Q: What are the target and the starting design?

A: The target is a YbjN domain-containing protein from Mycobacteriaceae: MATLADRLAAVLAEVLAVDSEPDGALTVRHDGTLASLRVVPIADDLELVSLTQILGWDLPLTMTLRQRAAEQADLSQLGTVTLVEKDAESADAMLRYNFPGTGLTDDALRTLVLLVLAKGVDIRGVLTG

The starting binder is a nanobody: QVQLVESGGGLVQAGGSLRLSCAASGFTISDSVPHWYRQAPGKEREWVAAIFGSRGSTHYADSVKGRFTISRDNAKNTVYLQMNSLKPEDTAVYYCNVYGLGGGDDEGNYWGQGTQVTVSS

Structure prediction before any mutation:
Amino acid sequence: MATLADRLAAVLAEVLAVDSEPDGALTVRHDGTLASLRVVPIADDLELVSLTQILGWDLPLTMTLRQRAAEQADLSQLGTVTLVEKDAESADAMLRYNFPGTGLTDDALRTLVLLVLAKGVDIRGVLTG
Amino acid sequence: QVQLVESGGGLVQAGGSLRLSCAASGFTISDSVPHWYRQAPGKEREWVAAIFGSRGSTHYADSVKGRFTISRDNAKNTVYLQMNSLKPEDTAVYYCNVYGLGGGDDEGNYWGQGTQVTVSS
Repeated sequence: MATLADRLAAVLAEVLAVDSEPDGALTVRHDGTLASLRVVPIADDLELVSLTQILGWDLPLTMTLRQRAAEQADLSQLGTVTLVEKDAESADAMLRYNFPGTGLTDDALRTLVLLVLAKGVDIRGVLTG
Repeated sequence: QVQLVESGGGLVQAGGSLRLSCAASGFTISDSVPHWYRQAPGKEREWVAAIFGSRGSTHYADSVKGRFTISRDNAKNTVYLQMNSLKPEDTAVYYCNVYGLGGGDDEGNYWGQGTQVTVSS
């Protein structure tokens, strides 16, 4: 039987460039963004897909950036927008989304990941515009 | 307990090379987004480089592009910065920074204590 990780890699490879990491994580590229996907077992028959998408590197940490990130986090139903503050002057921005993958069909896995990645690209546009 | 220890700094003449290392303990480099930062005396800390994924999706500040290369060795739990064609303007304390990708237990944002690089003219 194919594992959730194997299924995820296979379905995403149909539509995205996918790099398999030695530790079992997947790295994907989508419209100028990078994302890491990882399967996390939380029970004997339940696994999460943990997705982290980098929306921006070393962004100026202004009040505008903080306000836009907070607004996007409030509006988003497909993930949480987070700023990783490096100092008072800069942060990386990311989108994080975790979902149960064990019971999803291959079509649902593909569609959900693509929708999340597309939302992340839209959010990046808002944060960096 | 997470520790990042930078090493490899020193005094070098302009045009020379150095390789910095950042060894991690209590934290898994493959689950993270490693960065290098630097801070020259009297200046703000500035981002130098980042690496994402095993195939080396690398990103650089314009001031170092073409001269510096970030890399990692997951088996040694270590991040590197190869610095070539060094200039006096590269003189700074260099810091390793990592933050977690999530999905594991470690979601922190960690910094090392830094290693001094001095480039003489």

Numbering is sequential along each chain, not by an antibody scheme. All structures here are models, and every verdict on binding comes from a computed assessment of the interface, not a measurement.

Q: How does the nanobody sit?

A: It lies across the target's strands and nearby loops. CDR2 covers the region around target T27 and L34, while CDR3 reaches T52, V84 and R96. Residues from the CDRs and framework surround target W57 and K86.

Q: What does S57→Y do? This CDR2 serine packs against target L34.

A: Predicted binding is improved, and the mutant becomes the baseline. The tyrosine keeps L34, adds packing against target D19, T27 and R29, and hydrogen-bonds to D19. Its ring probably covers surface that serine cannot reach.

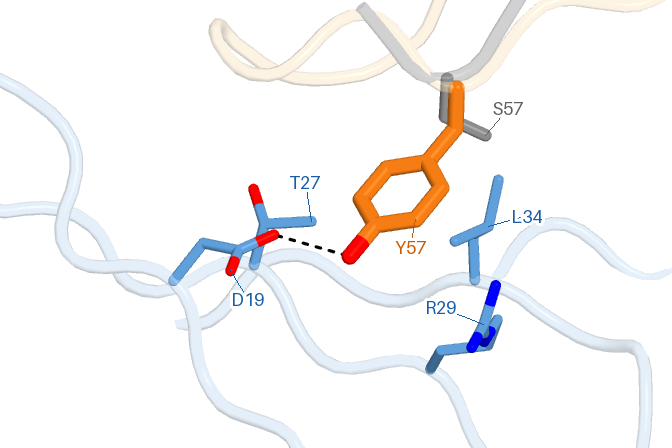
S57→Y with target D19, T27, R29 and L34; in close-ups the old side chain is gray, the new one orange and the target's residues blue. Here and below, any dashes link polar atoms that lie close in one sampled model; the text follows the consensus of the predictions, so the two can differ.

Q: And G103→N, where a CDR3 glycine grazes target V40 and S50?

A: Predicted binding is essentially unchanged, so glycine stays. The asparagine only brushes target S50 and N98, apparently adding little.

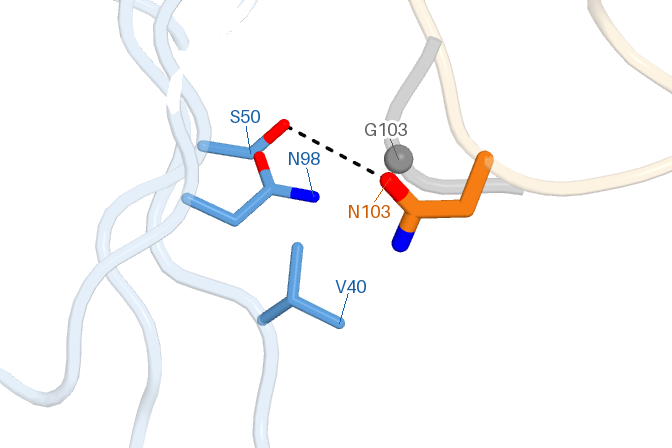
G103→N with target V40, S50 and N98.

Q: What about F52→Y, G103→Q and N109→F together?

A: In CDR2, F52 packs against target T27, L34, A35, S36, I54 and W57. In CDR3, G103 has only glancing contact, while N109 touches target V84 and hydrogen-bonds to the E85 backbone. Predicted affinity is much lower, and the baseline stands. The model cannot place this mutant reliably, and no single mutation can be blamed.

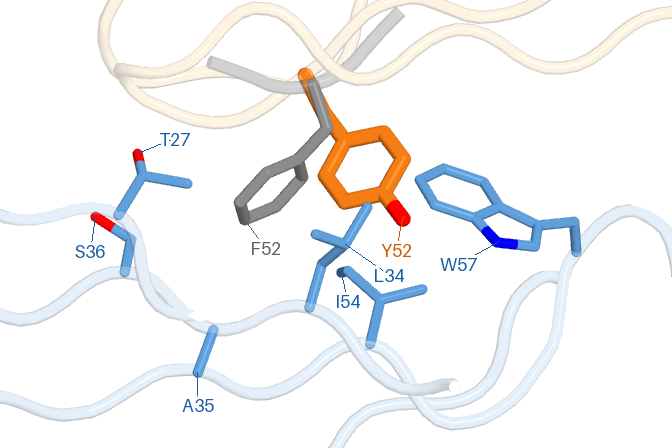
F52→Y, overlaid on the baseline pose, with target T27, L34, I54 and W57.

Q: N97 in CDR3 packs against target K86 and hydrogen-bonds to it. How does N97→M fare?

A: It is computed to be strongly unfavorable and is dropped. Methionine still touches K86 but loses the hydrogen bond, and binder Y99 also loses contact with that lysine. A flexible chain may offer too little packing to replace the polar interaction.

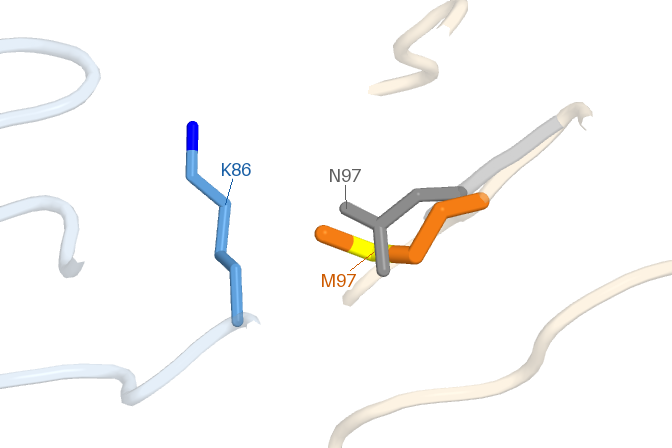
N97→M with target K86.

Q: What happens with L101→S? This CDR3 leucine rests on target S36 and T52, and its backbone hydrogen-bonds to T52.

A: Predicted binding is sharply reduced, so leucine remains. No dependable pose emerges. Serine could in principle make the same backbone bond, which suggests that leucine's nonpolar bulk helps seat the loop.

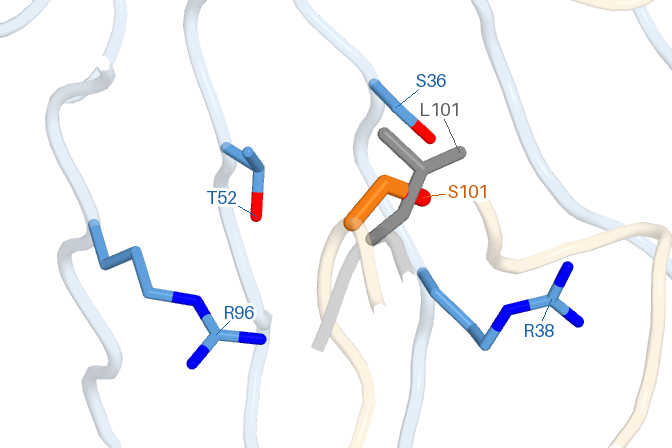
L101→S with target S36, R38, T52 and R96.

Q: And V33→L, at a CDR1 valine that lies against target W57?

A: The mutant has far lower predicted affinity and is set aside. Leucine touches both target I54 and W57, but binder F52 loses those same contacts, and binder L101 loses target S36. The longer side chain seems to crowd its neighbours.

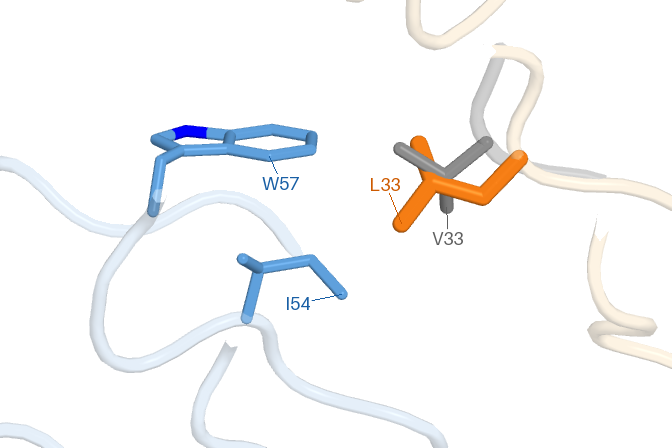
V33→L with target I54 and W57.

Q: H59 in CDR2 also packs against target W57. What does H59→V give?

A: The mutation is computed to be favorable and joins Y57 in the baseline. Valine keeps the contact with target W57, and a compact nonpolar group may suit that ring better than histidine does. The contacts alone do not explain the gain, since two hydrogen bonds disappear elsewhere.

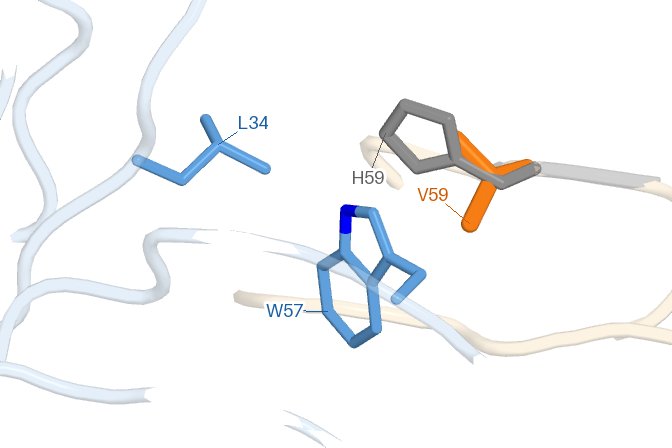
H59→V with target L34 and W57.

Q: How about F52→Y, G53→N and V59→H, all in CDR2?

A: F52 spans the patch from target T27 to W57, G53 skims target E21 and T27, and V59 touches target W57. The combination greatly reduces predicted binding and is not kept. No reliable pose is found. It undoes the favorable valine and shares tyrosine 52 with an earlier unfavorable mutant, but the effects cannot be separated.

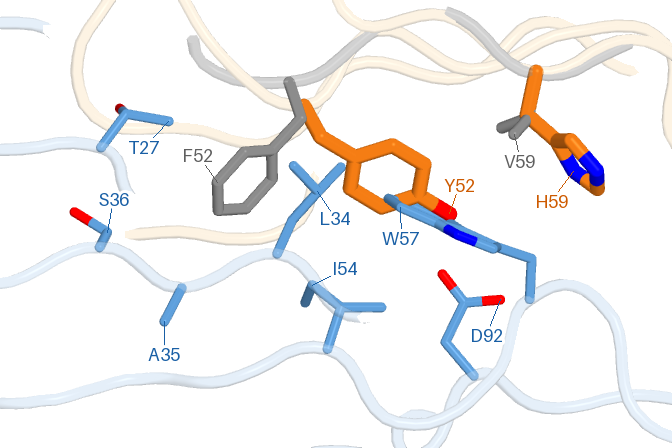
F52→Y and V59→H, overlaid on the baseline pose, with target T27, L34, I54 and W57.

Q: What about G53→H alone, given that glycine's light contact with target E21 and T27?

A: Predicted affinity is much lower, and glycine is retained. Histidine packs against target E21 and A25 and hydrogen-bonds to S36, but binder S54 loses its backbone hydrogen bond to E21. A bulky side chain here may shift the loop, costing more than its new contacts return.

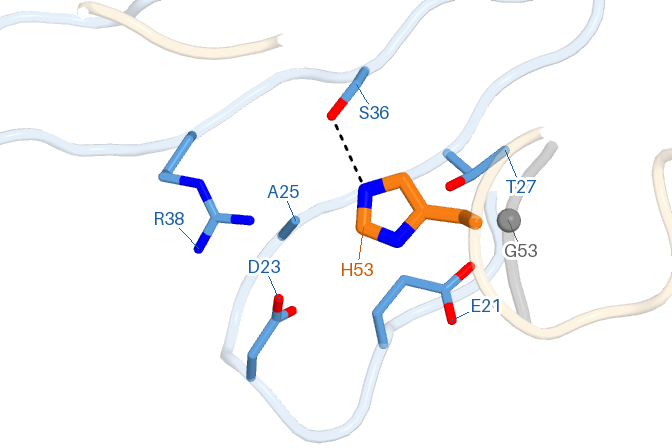
G53→H with target E21, A25, T27 and S36.

Q: What does F52→S do to the packing on target T27, L34, A35, S36, I54 and W57?

A: This mutation is computed to be highly unfavorable and is discarded. Serine reaches only L34, and contacts rearrange as far away as target K86. It is probably too small to fill the ring's space.

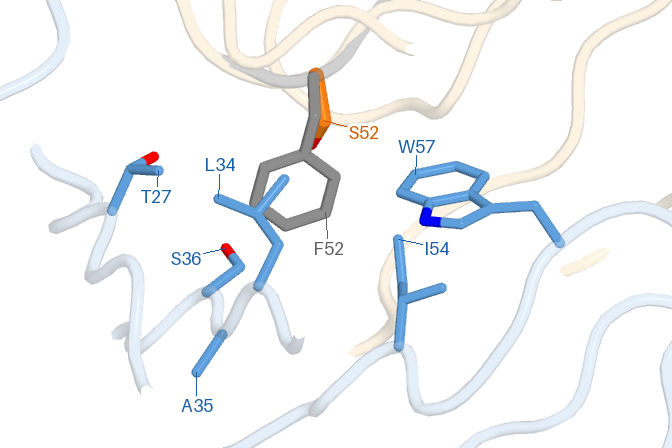
F52→S with target T27, L34, A35, S36, I54 and W57.

Q: And F52→L, on that same patch?

A: Predicted binding is again greatly reduced, so the baseline keeps phenylalanine. Leucine holds target T27 and L34 but loses the rest, including I54 and W57. In this background, nothing appears to make up for the lost coverage.

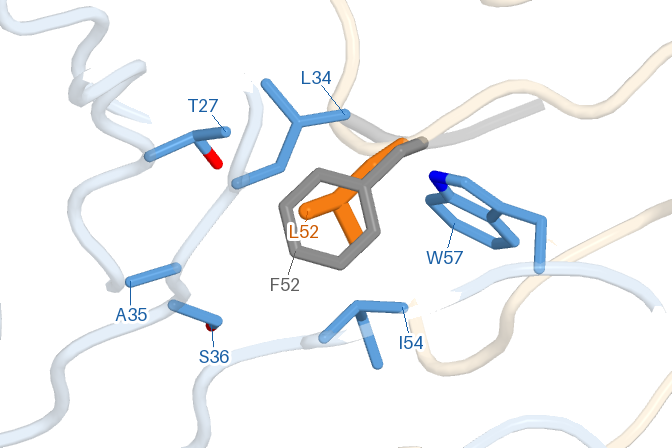
F52→L with target T27, L34, A35, S36, I54 and W57.

Q: Binder Y57 hydrogen-bonds to target D19 and packs on T27, R29 and L34. What about Y57→K?

A: Its predicted affinity is far lower, and tyrosine stays. The model gives no trustworthy pose. Lysine could pair with D19, but it lacks the flat ring and would bring positive charge near R29, either of which might matter.

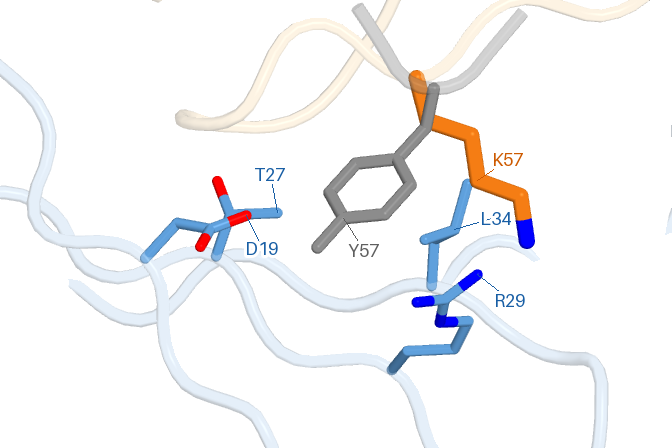
Y57→K, overlaid on the baseline pose, with target D19, T27, R29 and L34.

Q: How do D31→N, F52→L and N97→W fare together?

A: D31 in CDR1 forms a salt bridge with target R38, F52 covers its broad patch, and N97 hydrogen-bonds to target K86. Predicted binding is improved, and all three enter the baseline. N31 hydrogen-bonds to R38 and packs against it, L52 touches target T27, L34 and A35, and W97 lies across target V84, E85 and K86. Framework Y37 and W47 gain contacts with target D58 and W57, respectively.

Tryptophan may supply the broad packing that methionine did not, though no mutation can be credited individually. Since F52→L is unfavorable alone, its companions appear to offset or change its effect.

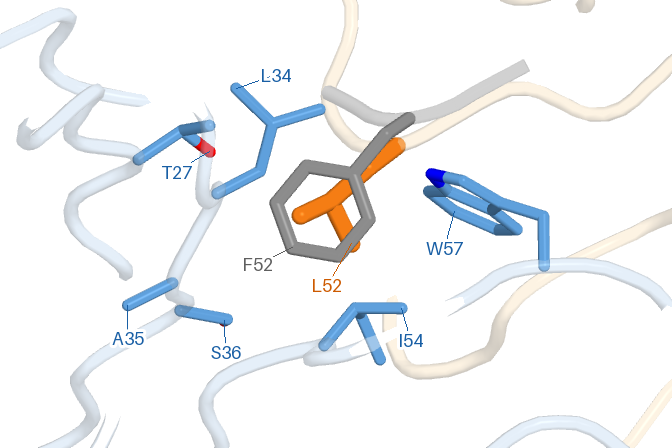
F52→L with target T27, L34, A35, S36, I54 and W57.

Q: What about V33→L, Y99→L and L101→F?

A: V33 touches target W57. Y99 in CDR3 packs on target V84, D92 and M94 and hydrogen-bonds to D92. L101 rests on target S36 and T52, with backbone bonds to T52 and R96. Predicted affinity is lower, so the baseline holds. L33 trades W57 for target I54, L99 loses M94 and the D92 bond, and F101 loses the backbone bond to T52. Any of these losses could contribute.

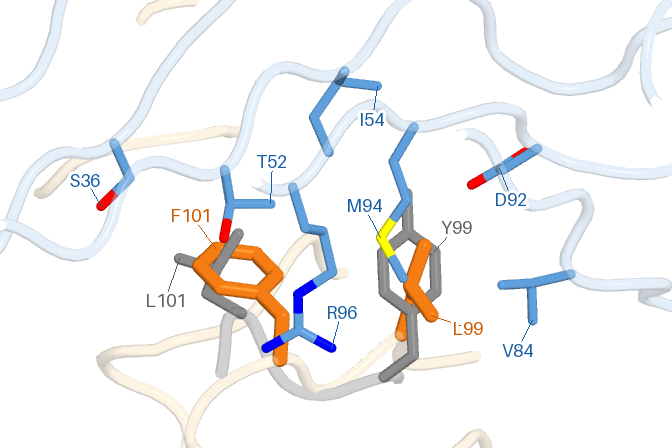
Y99→L and L101→F with target S36, T52, V84, D92, M94 and R96.

Q: S30 in CDR1 hydrogen-bonds to target D23. What does S30→N do?

A: Predicted binding stays about level, and serine is kept. Asparagine also hydrogen-bonds to D23, so the two seem to do the same job.

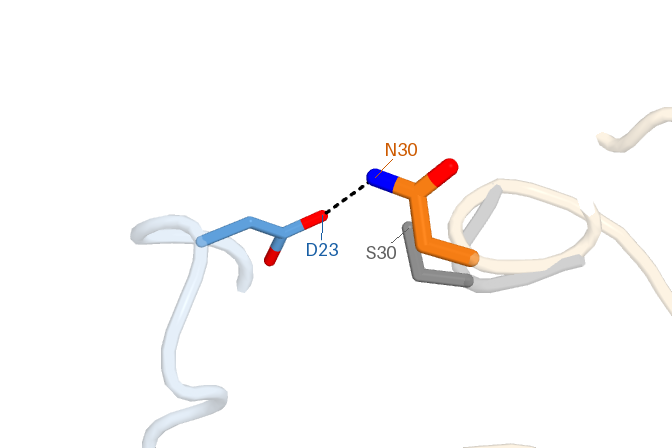
S30→N with target D23.

Q: And S30→R, G53→H and E107→K?

A: S30 bonds to target D23, G53 sits close to target E21 and T27, and E107 in CDR3 forms a salt bridge with target R96. The set is computed to be unfavorable and is not adopted. R30 gains a salt bridge with D23 but approaches positively charged target R38. H53 presses on E21 and T27, K107 makes no lasting contact, and binder L101 loses its backbone bond to R96. Charge mismatch and crowding are both plausible causes.

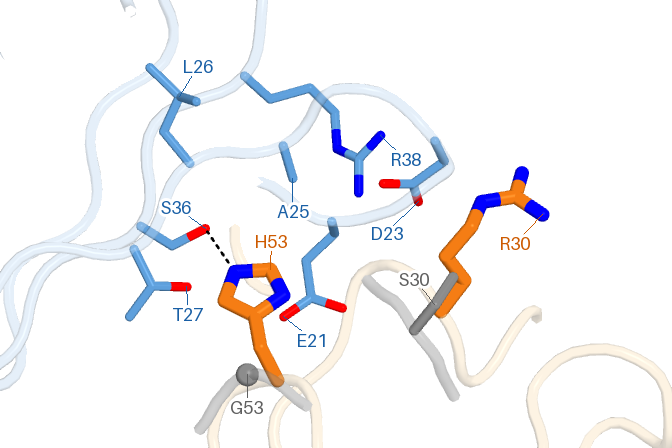
G53→H and S30→R with target E21, D23, T27 and R38.

Q: Which design comes out best?

A: The one carrying D31→N, F52→L, S57→Y, H59→V and N97→W. Its predicted binding is greatly improved over the start, with a confidently modelled interface.

Its sequence is: QVQLVESGGGLVQAGGSLRLSCAASGFTISNSVPHWYRQAPGKEREWVAAILGSRGYTVYADSVKGRFTISRDNAKNTVYLQMNSLKPEDTAVYYCWVYGLGGGDDEGNYWGQGTQVTVSS

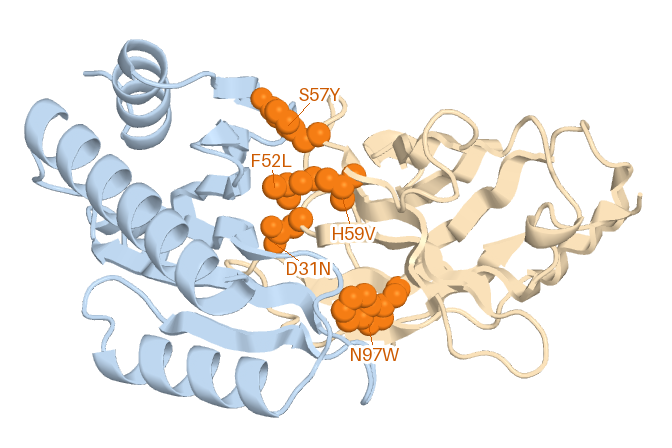
The final complex, with the target pale blue, the binder pale orange and the side chains that differ from the start as orange spheres.

Q: What does this target want from a binder?

A: The predictions favor tyrosine at binder position 57, covering target T27 and L34 while bonding to D19, and compact valines at 33 and 59 against target W57. Position 52 suits a sizeable nonpolar residue: phenylalanine, or leucine when accompanied by N31 at target R38 and W97 across target V84 to K86. In CDR3, the best design keeps L101 on target S36 and T52, Y99 bonded to target D92, and E107 paired with target R96, although the last two are changed only in combinations. Positions 30 and 103 tolerate asparagine without gain.

The predictions argue against serine at 52 or 101, lysine at 57, methionine at 97, and extra bulk at 33 or 53, where a new contact can come at a neighbour's expense.